# A minibinder for a phage gamma-glutamyl cyclotransferase-like protein

The target was a gamma-glutamyl cyclotransferase-like protein from an uncultured Caudovirales phage.

Target sequence: MKYFAYGMNTNTAQMAVRCPEAKPLGRAVLYGHEFRFARHADIIENPDYNTHGVLWDITPDCEKALDALEGFPTYYLKKIVNVFYNGQPTECMVYYMTNEYPDELPSDGYLEMLYQGYSEYNVNTDQIKESLDLITSIKQRQIDLQAKYFPITS

Starting binder: QSAAAKLLEILQKLEEEAAESPFSPKARRLINRMIKQARAKIKEFQAAEESGEASEEELEEYEEEVKEMLFDLISAIAKGEALAKRGGYNY

Structure prediction before any mutation:
């Protein structure tokens, strides 16, 4: 079956350990989905955005291993989607988080692995930078508003 | 000035801040609902203060609950503004 990765599983070294039989097909685009961080990578439906990633060909045994690693069905769920790959719509499976977990920055280690995976397949990194900037902006505005209306009193 | 009155002033200022923000229609509906809910809770708090029948502990619980609601409102405002700025204004 085909599988679209936008997080850690874009990294070939990680996928080789997790799914030795998996074969990378190349970079692809998932329309109408927005990439975000909730400590780990996630996607949400948003018609104004597309998510970039890597399309894989995986075996049933690979899917079972990935389900365990993703914490399916407790942490991530699965759905069937179409991605644009080599100029054509291609049906595949994708993981997405079960709940609307709060926006949260990834660890430095997670982020480093993500950039390595994106670099290998020449995946557009703008979604990473934009998502980090968004979270930073939200948190700074929260701090500013809280300080403005709930100042420390003597 | 009572604790409920101070929190009501904060809510009114947050409401004014939100009114000038270029939220999406969805974000504005959420924020308006949160403002309405906070106002209702503050009215309950004022009634408890004015009754003379609420314990100090009960009044503290009201104050903490309202503060939590106002922090949640601040979070929704901050997110709504950041999303509107990223995508431009909803037309």
């Amino acid at each position: 079956m085909k599988y679209f990765a936008y997080g850690m599983n874009t990294n070939t070294a990680q996928m080789a350990v997790r799914c030795p039989e998996a074969k990378p097909l190349g970079r692809a685009v998932l329309y109408g989905h927005e990439f975000r961080f909730a400590r780990h990578a996630d996607i949400i439906e948003n018609p104004d955005y597309n998510t970039h990633g890597v399309l894989w060909d995986i075996t049933p045994d690979c899917e079972k291993a990935l389900d365990a690693l993703e914490g399916f069905p407790t942490y991530y769920l699965k759905k069937i989607v179409n991605v644009f790959y080599n100029g054509q719509p291609t049906e595949c499976m994708v993981y997405y988080m079960t709940n609307e977990y709060p926006d949260e920055l990834p660890s430095d280690g997670y982020l480093e692995m993500l950039y390595q995976g994106y670099s290998e397949y020449n995946v557009n990194t703008d979604q990473i930078k934009e998502s980090l900037d968004l979270i930073t902006s939200i948190k700074q505005r929260q701090i500013d508003l809280q300080a403005k209306y709930f100042p420390i009193t003597s | 000035q009572s604790a409920a009155a101070k929190l009501l002033e904060i809510l009114q200022k947050l409401e004014e801040e939100a009114a000038e923000s270029p939220f999406s229609p969805k974000a504005r509906r959420l924020i308006n609902r949160m403002i309405k809910q906070a106002r209702a809770k503050i009215k309950e708090f004022q009634a408890a203060e004015e009754s003379g029948e609420a314990s100090e502990e009960e009044l503290e619980e009201y104050e903490e609950e309202v503060k939590e609601m106002l922090f949640d409102l601040i979070s929704a405002i901050a997110k709504g503004e950041a999303l509107a700025k990223r995508g431009g204004y909803n037309y």

All structures and binding effects here were computed, and experiments might show something different.

## Binder helices 1 and 3 against the target helix

Let's talk about S75→T, in binder helix 3. It was predicted to leave binding about the same. Serine had formed a hydrogen bond with target Q142, and threonine, which also carries a hydroxyl, kept that bond while adding some packing against the same glutamine. Binder A78 meanwhile lost its contact with Q142, so the gain and loss may have cancelled. The change was not kept.

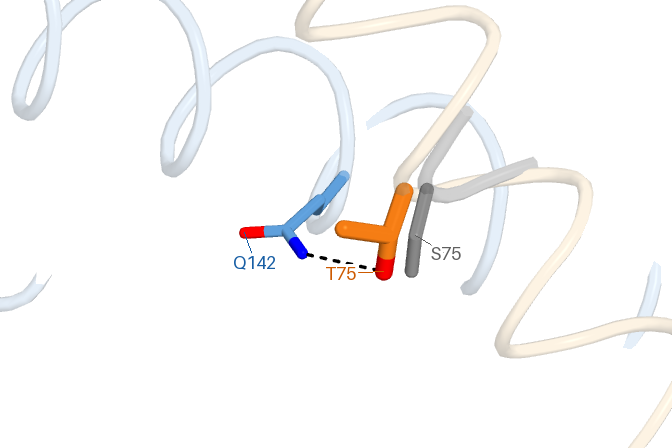
S75→T beside target Q142, with the old side chain in gray, the new one in orange and the target in blue. Each close-up shows one of several predicted models, with close polar atoms joined by dashes; the discussion ignores those that don't recur across predictions.

Note on E17→M with A78→W: predicted binding fell sharply. In helix 1, E17 had formed salt bridges with target R141 and K148, hydrogen-bonded to Y149 and rested against L145. In helix 3, A78 had sat against target R141 and Q142. The mutant could not be placed reliably on the target, so there were no new contacts to read. Losing the charge or forcing a large ring into an alanine's space could each have been responsible, and both changes were dropped.

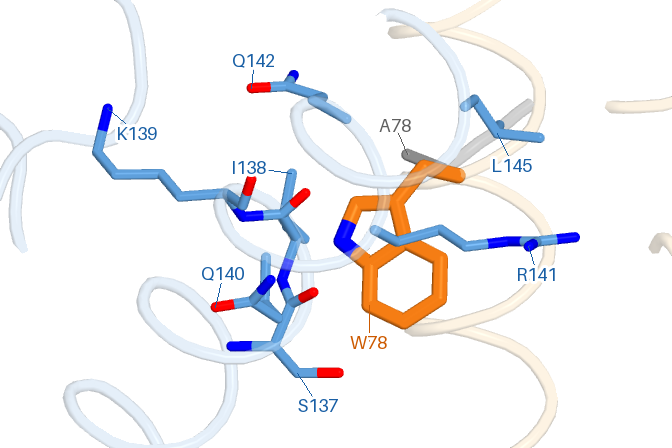
A78→W laid onto the earlier design's pose, near target I138, R141, Q142 and L145.

The outcome of L14→E with I74→V was a strongly destabilized complex in the prediction. Binder L14, in helix 1, had lain against target Y149, while I74, in helix 3, had nestled among target Q142, L145, Q146 and F150. In the mutant the binder shifted. Its E14 paired with target R141, and the shorter V74 touched R141, Q142 and L145. New contacts appeared elsewhere, but binder E17 lost hold of target L145 and K148. Stripping hydrophobic surface from both helices probably undermined the original fit, though neither change was tested alone. The starting design stayed in place.

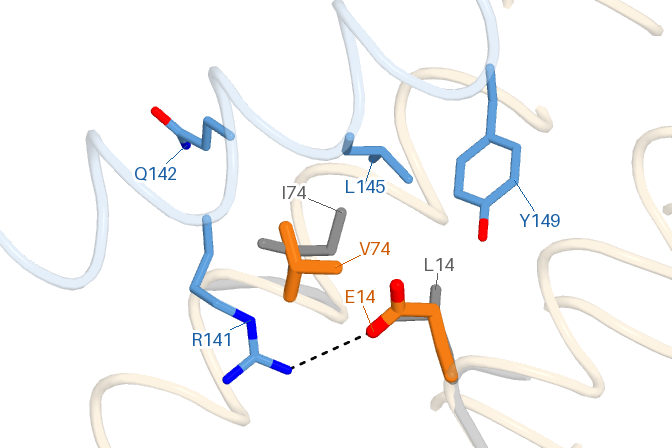
L14→E and I74→V with target R141, Q142, L145 and Y149, the old binder laid onto the new pose.

The mutant carrying K13→G and Y89→S had a tighter predicted grip than before. In helix 1, K13 had leaned on target Y149. Glycine instead made a backbone hydrogen bond to that tyrosine, and binder E17 gained packing against it. Position 89, in the binder's C-terminal loop, had no lasting target contact with either side chain. Removing the lysine may have let Y149 settle closer to the helix, but the credit could not be assigned to one change. Both were carried forward in the best design so far.

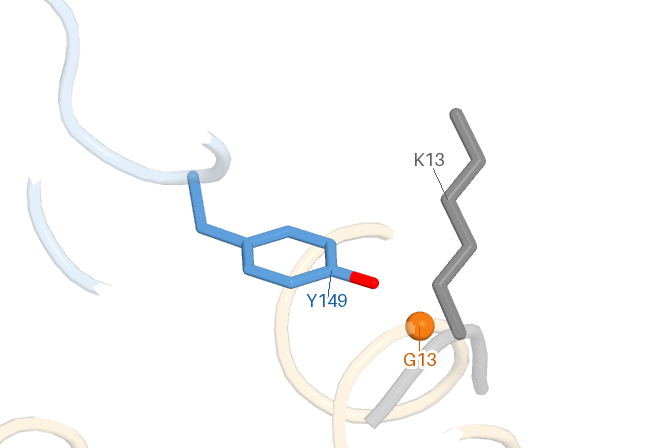
K13→G beside target Y149.

## The glutamates facing target R141

Let's talk about E81→A, in helix 3. It hurt predicted binding relative to the best design so far. The glutamate had formed a salt bridge with target R141, whereas alanine made no steady contact. Binder K79 also came close to target R36, bringing positive charges together. The lost ion pair was the simplest explanation, and E81 was retained.

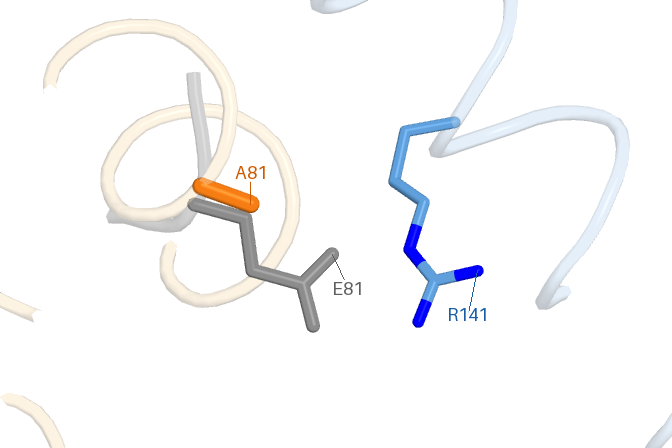
E81→A beside target R141.

Note on E17→P: modelled binding went down. Proline kept none of the glutamate's contacts with target R141, L145, K148 and Y149. Binder I74 also came away from target F150, and a new salt bridge between binder K26 and target E100 apparently did not compensate. Proline has neither a charge nor a backbone NH, so it may have disturbed helix 1 as well as removing an anchor. The change was discarded.

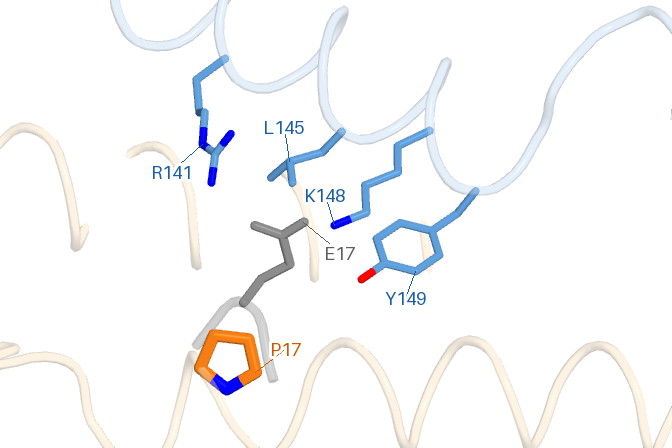
E17→P with target R141, L145, K148 and Y149.

## The middle and end of helix 3

The computed outcome of I74→W with A78→H was a far less stable complex. In the best design so far, I74 fitted against target Q142, L145, Q146 and F150, and A78 against target I138, R141 and Q142. No trustworthy bound arrangement emerged for the mutant. Larger rings one turn apart plausibly crowded the place where the binder and target helices met, although their separate effects were unknown. Neither was kept.

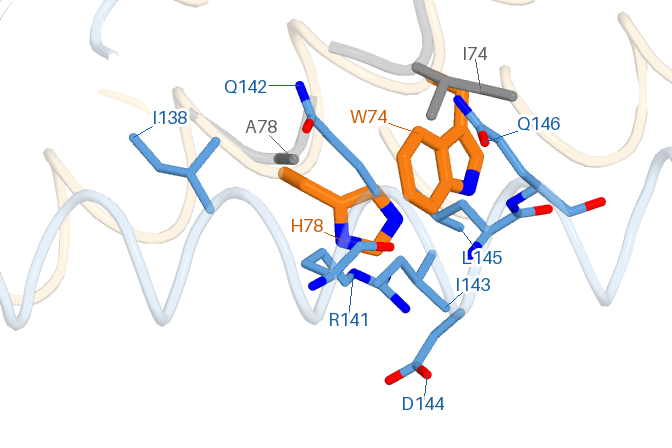
I74→W and A78→H laid onto the earlier design's pose, near target I138, R141, Q142, L145 and Q146.

The R86→E mutant's grip was predicted to be looser than before. Near the end of helix 3, arginine had formed a salt bridge with target E34 and had both packed against and hydrogen-bonded to target Y49. Glutamate preserved the Y49 contacts but put a negative charge beside E34, and binder A78 lost touch with target I138. Turning attraction into repulsion was the likely cost, and R86 stayed.

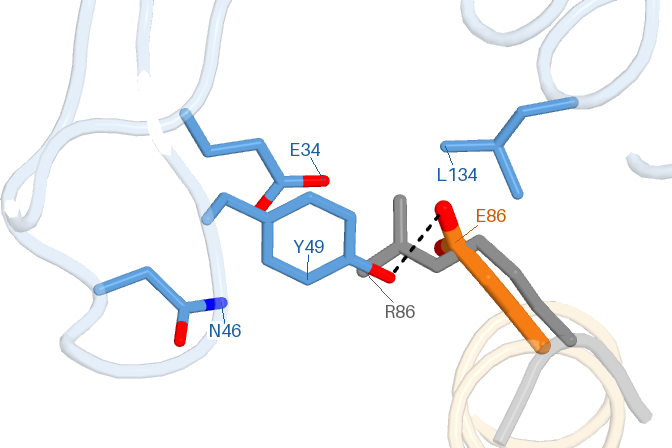
R86→E with target E34, N46, Y49 and L134.

## Packing and polar contacts along both helices

Let's talk about I10→F with E17→M, both in helix 1. Together they badly hurt predicted binding. Phenylalanine kept the isoleucine's contacts with target Y149 and F150 and also reached P151, while binder L7 gained contact with F150. Methionine, however, touched only target L145. The salt bridges from position 17 disappeared, as did its hydrogen bond to target Y149 and the one from binder G13. These polar losses probably outweighed the added packing. Since E17→P alone had cost less, the phenylalanine may also have contributed. Both changes were dropped.

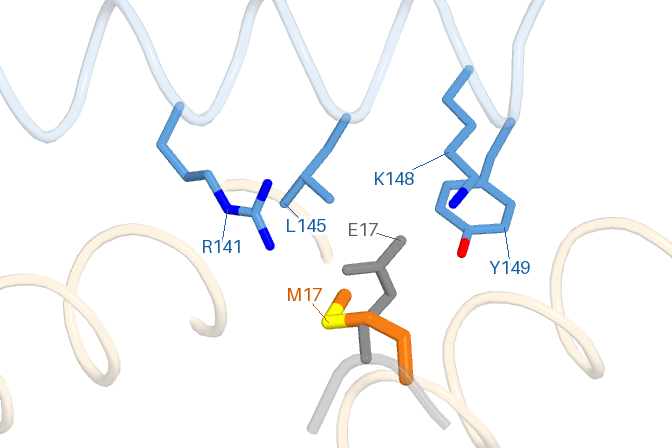
E17→M with target R141, L145, K148 and Y149.

Note on E81→P: computed binding declined. As with alanine, the salt bridge to target R141 vanished. Nearby contacts were lost too, between binder S75 and target Q142, binder A78 and target I138, and binder K79 and target D103. Binder R86 picked up interactions with target E34, I44 and D103. Proline may have distorted helix 3, but the loss shared by both mutants at position 81 was the ion pair, which suggested that the charge mattered. The glutamate remained.

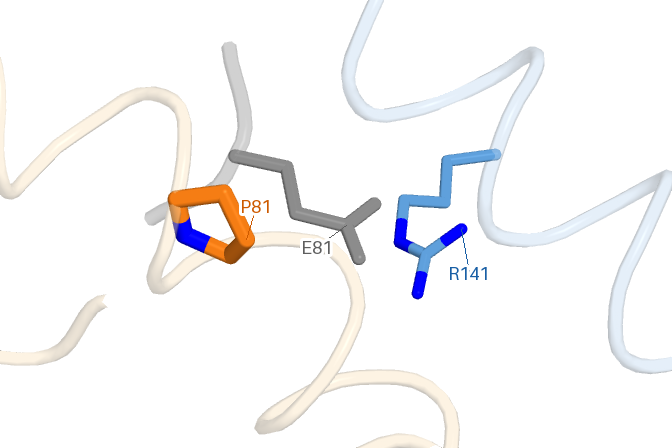
E81→P beside target R141.

The predicted outcome of R86→L was a destabilized complex. Leucine found a hydrophobic partner in target L134 but gave up the arginine's contacts with target E34 and Y49. Unlike glutamate, it brought no repelling charge and still fared worse than arginine. The two mutants together pointed to the salt bridge with E34 as valuable in itself, and R86 was again retained.

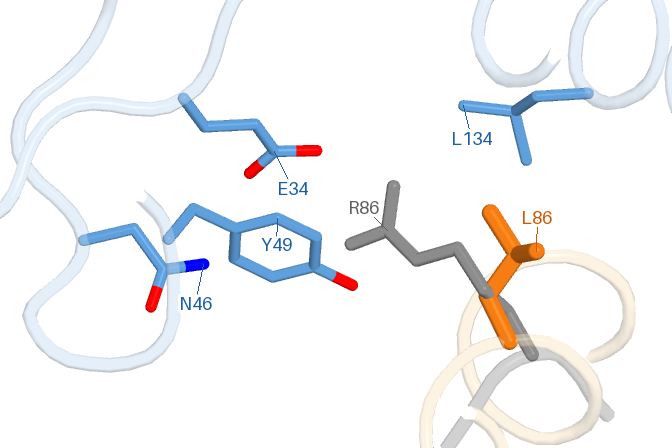
R86→L with target E34, N46, Y49 and L134.

With L70→M and F71→N, both in helix 3, the modelled grip was about as tight as before. Methionine lay against target F150 just as leucine had. Asparagine exchanged the phenylalanine's packing on target Q146 and F150 for a hydrogen bond to Q146, and binder A78 lost its contact with target Q142. This stretch seemed to tolerate a trade of nonpolar for polar contact, at least in this pairing. The best design so far stayed as it was.

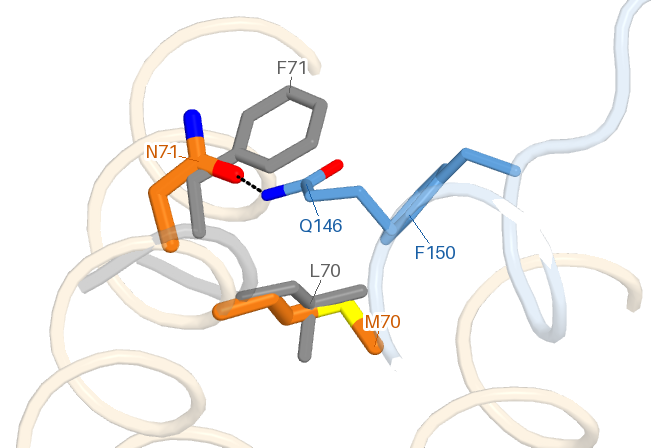
L70→M and F71→N with target Q146 and F150.

Let's talk about S75→P. It was predicted to weaken binding. Proline still touched target Q142 but lacked the hydroxyl for the hydrogen bond that serine and threonine had both made. That loss, strain from a proline within helix 3, or both could have explained the result. Serine was kept.

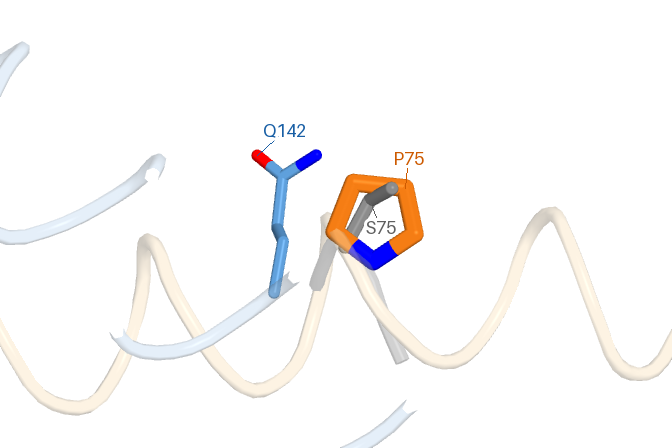
S75→P beside target Q142.

## The C-terminal loop and neighboring helix 3

Note on Y91→R, at the binder's C terminus: predicted binding went up. Tyrosine had made no consistent contact with the target. Arginine lay against target E34 and I44 and formed salt bridges with E34 and D103. It also approached the positively charged target R36, but pairing its long, basic side chain with the acidic residues apparently outweighed that repulsion. The change joined K13→G and Y89→S in the best design so far.

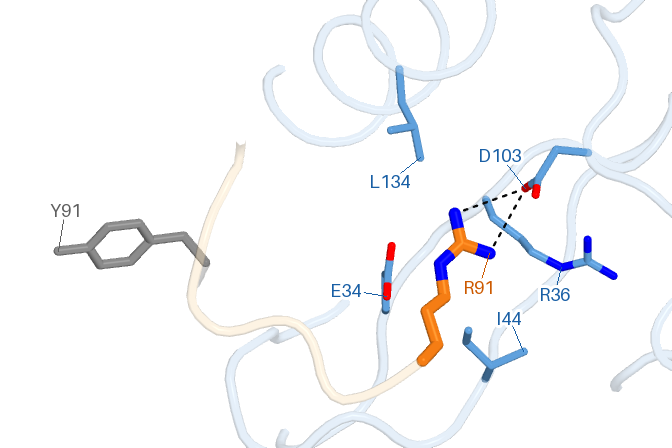
Y91→R with target E34, R36, I44, D103 and L134, the old binder laid onto the new pose.

The outcome of A78→I with R86→F was a greatly destabilized complex in the prediction. Binder A78 had been tucked against target I138, R141 and Q142, and binder R86 had engaged target E34 and Y49. The mutant's placement was too uncertain to describe new contacts. Branched isoleucine may have been too bulky, and phenylalanine could not supply a salt bridge, but the two effects could not be separated. Neither change was carried forward.

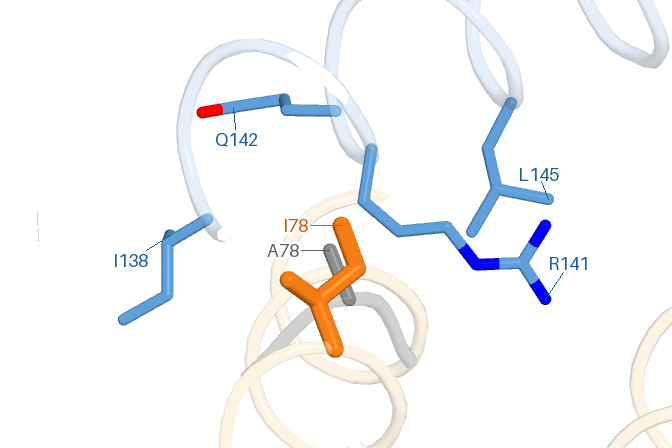
A78→I with target I138, R141, Q142 and L145.

## The whole interface

The best design overall carried K13→G, Y89→S and Y91→R. It was predicted to bind far better than the starting design, and its interface was modelled with confidence.

Final binder: QSAAAKLLEILQGLEEEAAESPFSPKARRLINRMIKQARAKIKEFQAAEESGEASEEELEEYEEEVKEMLFDLISAIAKGEALAKRGGSNR

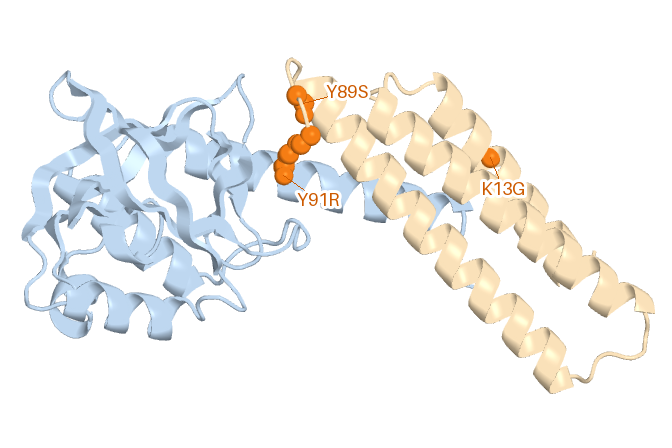
The final complex, with the target in pale blue, the binder in pale orange and the side chains that differ from the start as orange spheres.

The predictions favored a hydrophobic center bordered by matched charges. Binder I10, L14, L70, I74 and I77 covered the patch formed by target L145, Y149 and F150. Glutamates at binder positions 17 and 81 suited target R141, with E17 also reaching K148 and Y149. Arginines at binder positions 86 and 91 suited target E34, with R91 also reaching D103. Glycine at binder position 13 was favored in combination with serine at 89. Position 75 accepted either small hydroxyl side chain, and positions 70 and 71 tolerated methionine and asparagine together.

The predictions disfavored removing the binder's charges at 17, 81 or 86, reversing the charge at 86, and placing proline at helical positions 17, 75 or 81. Every mutant that enlarged A78 or resized I74 fared far worse, though always alongside a second change. The cautious reading was to keep isoleucine at 74 and a small side chain at 78, where binder helix 3 lay against the target helix.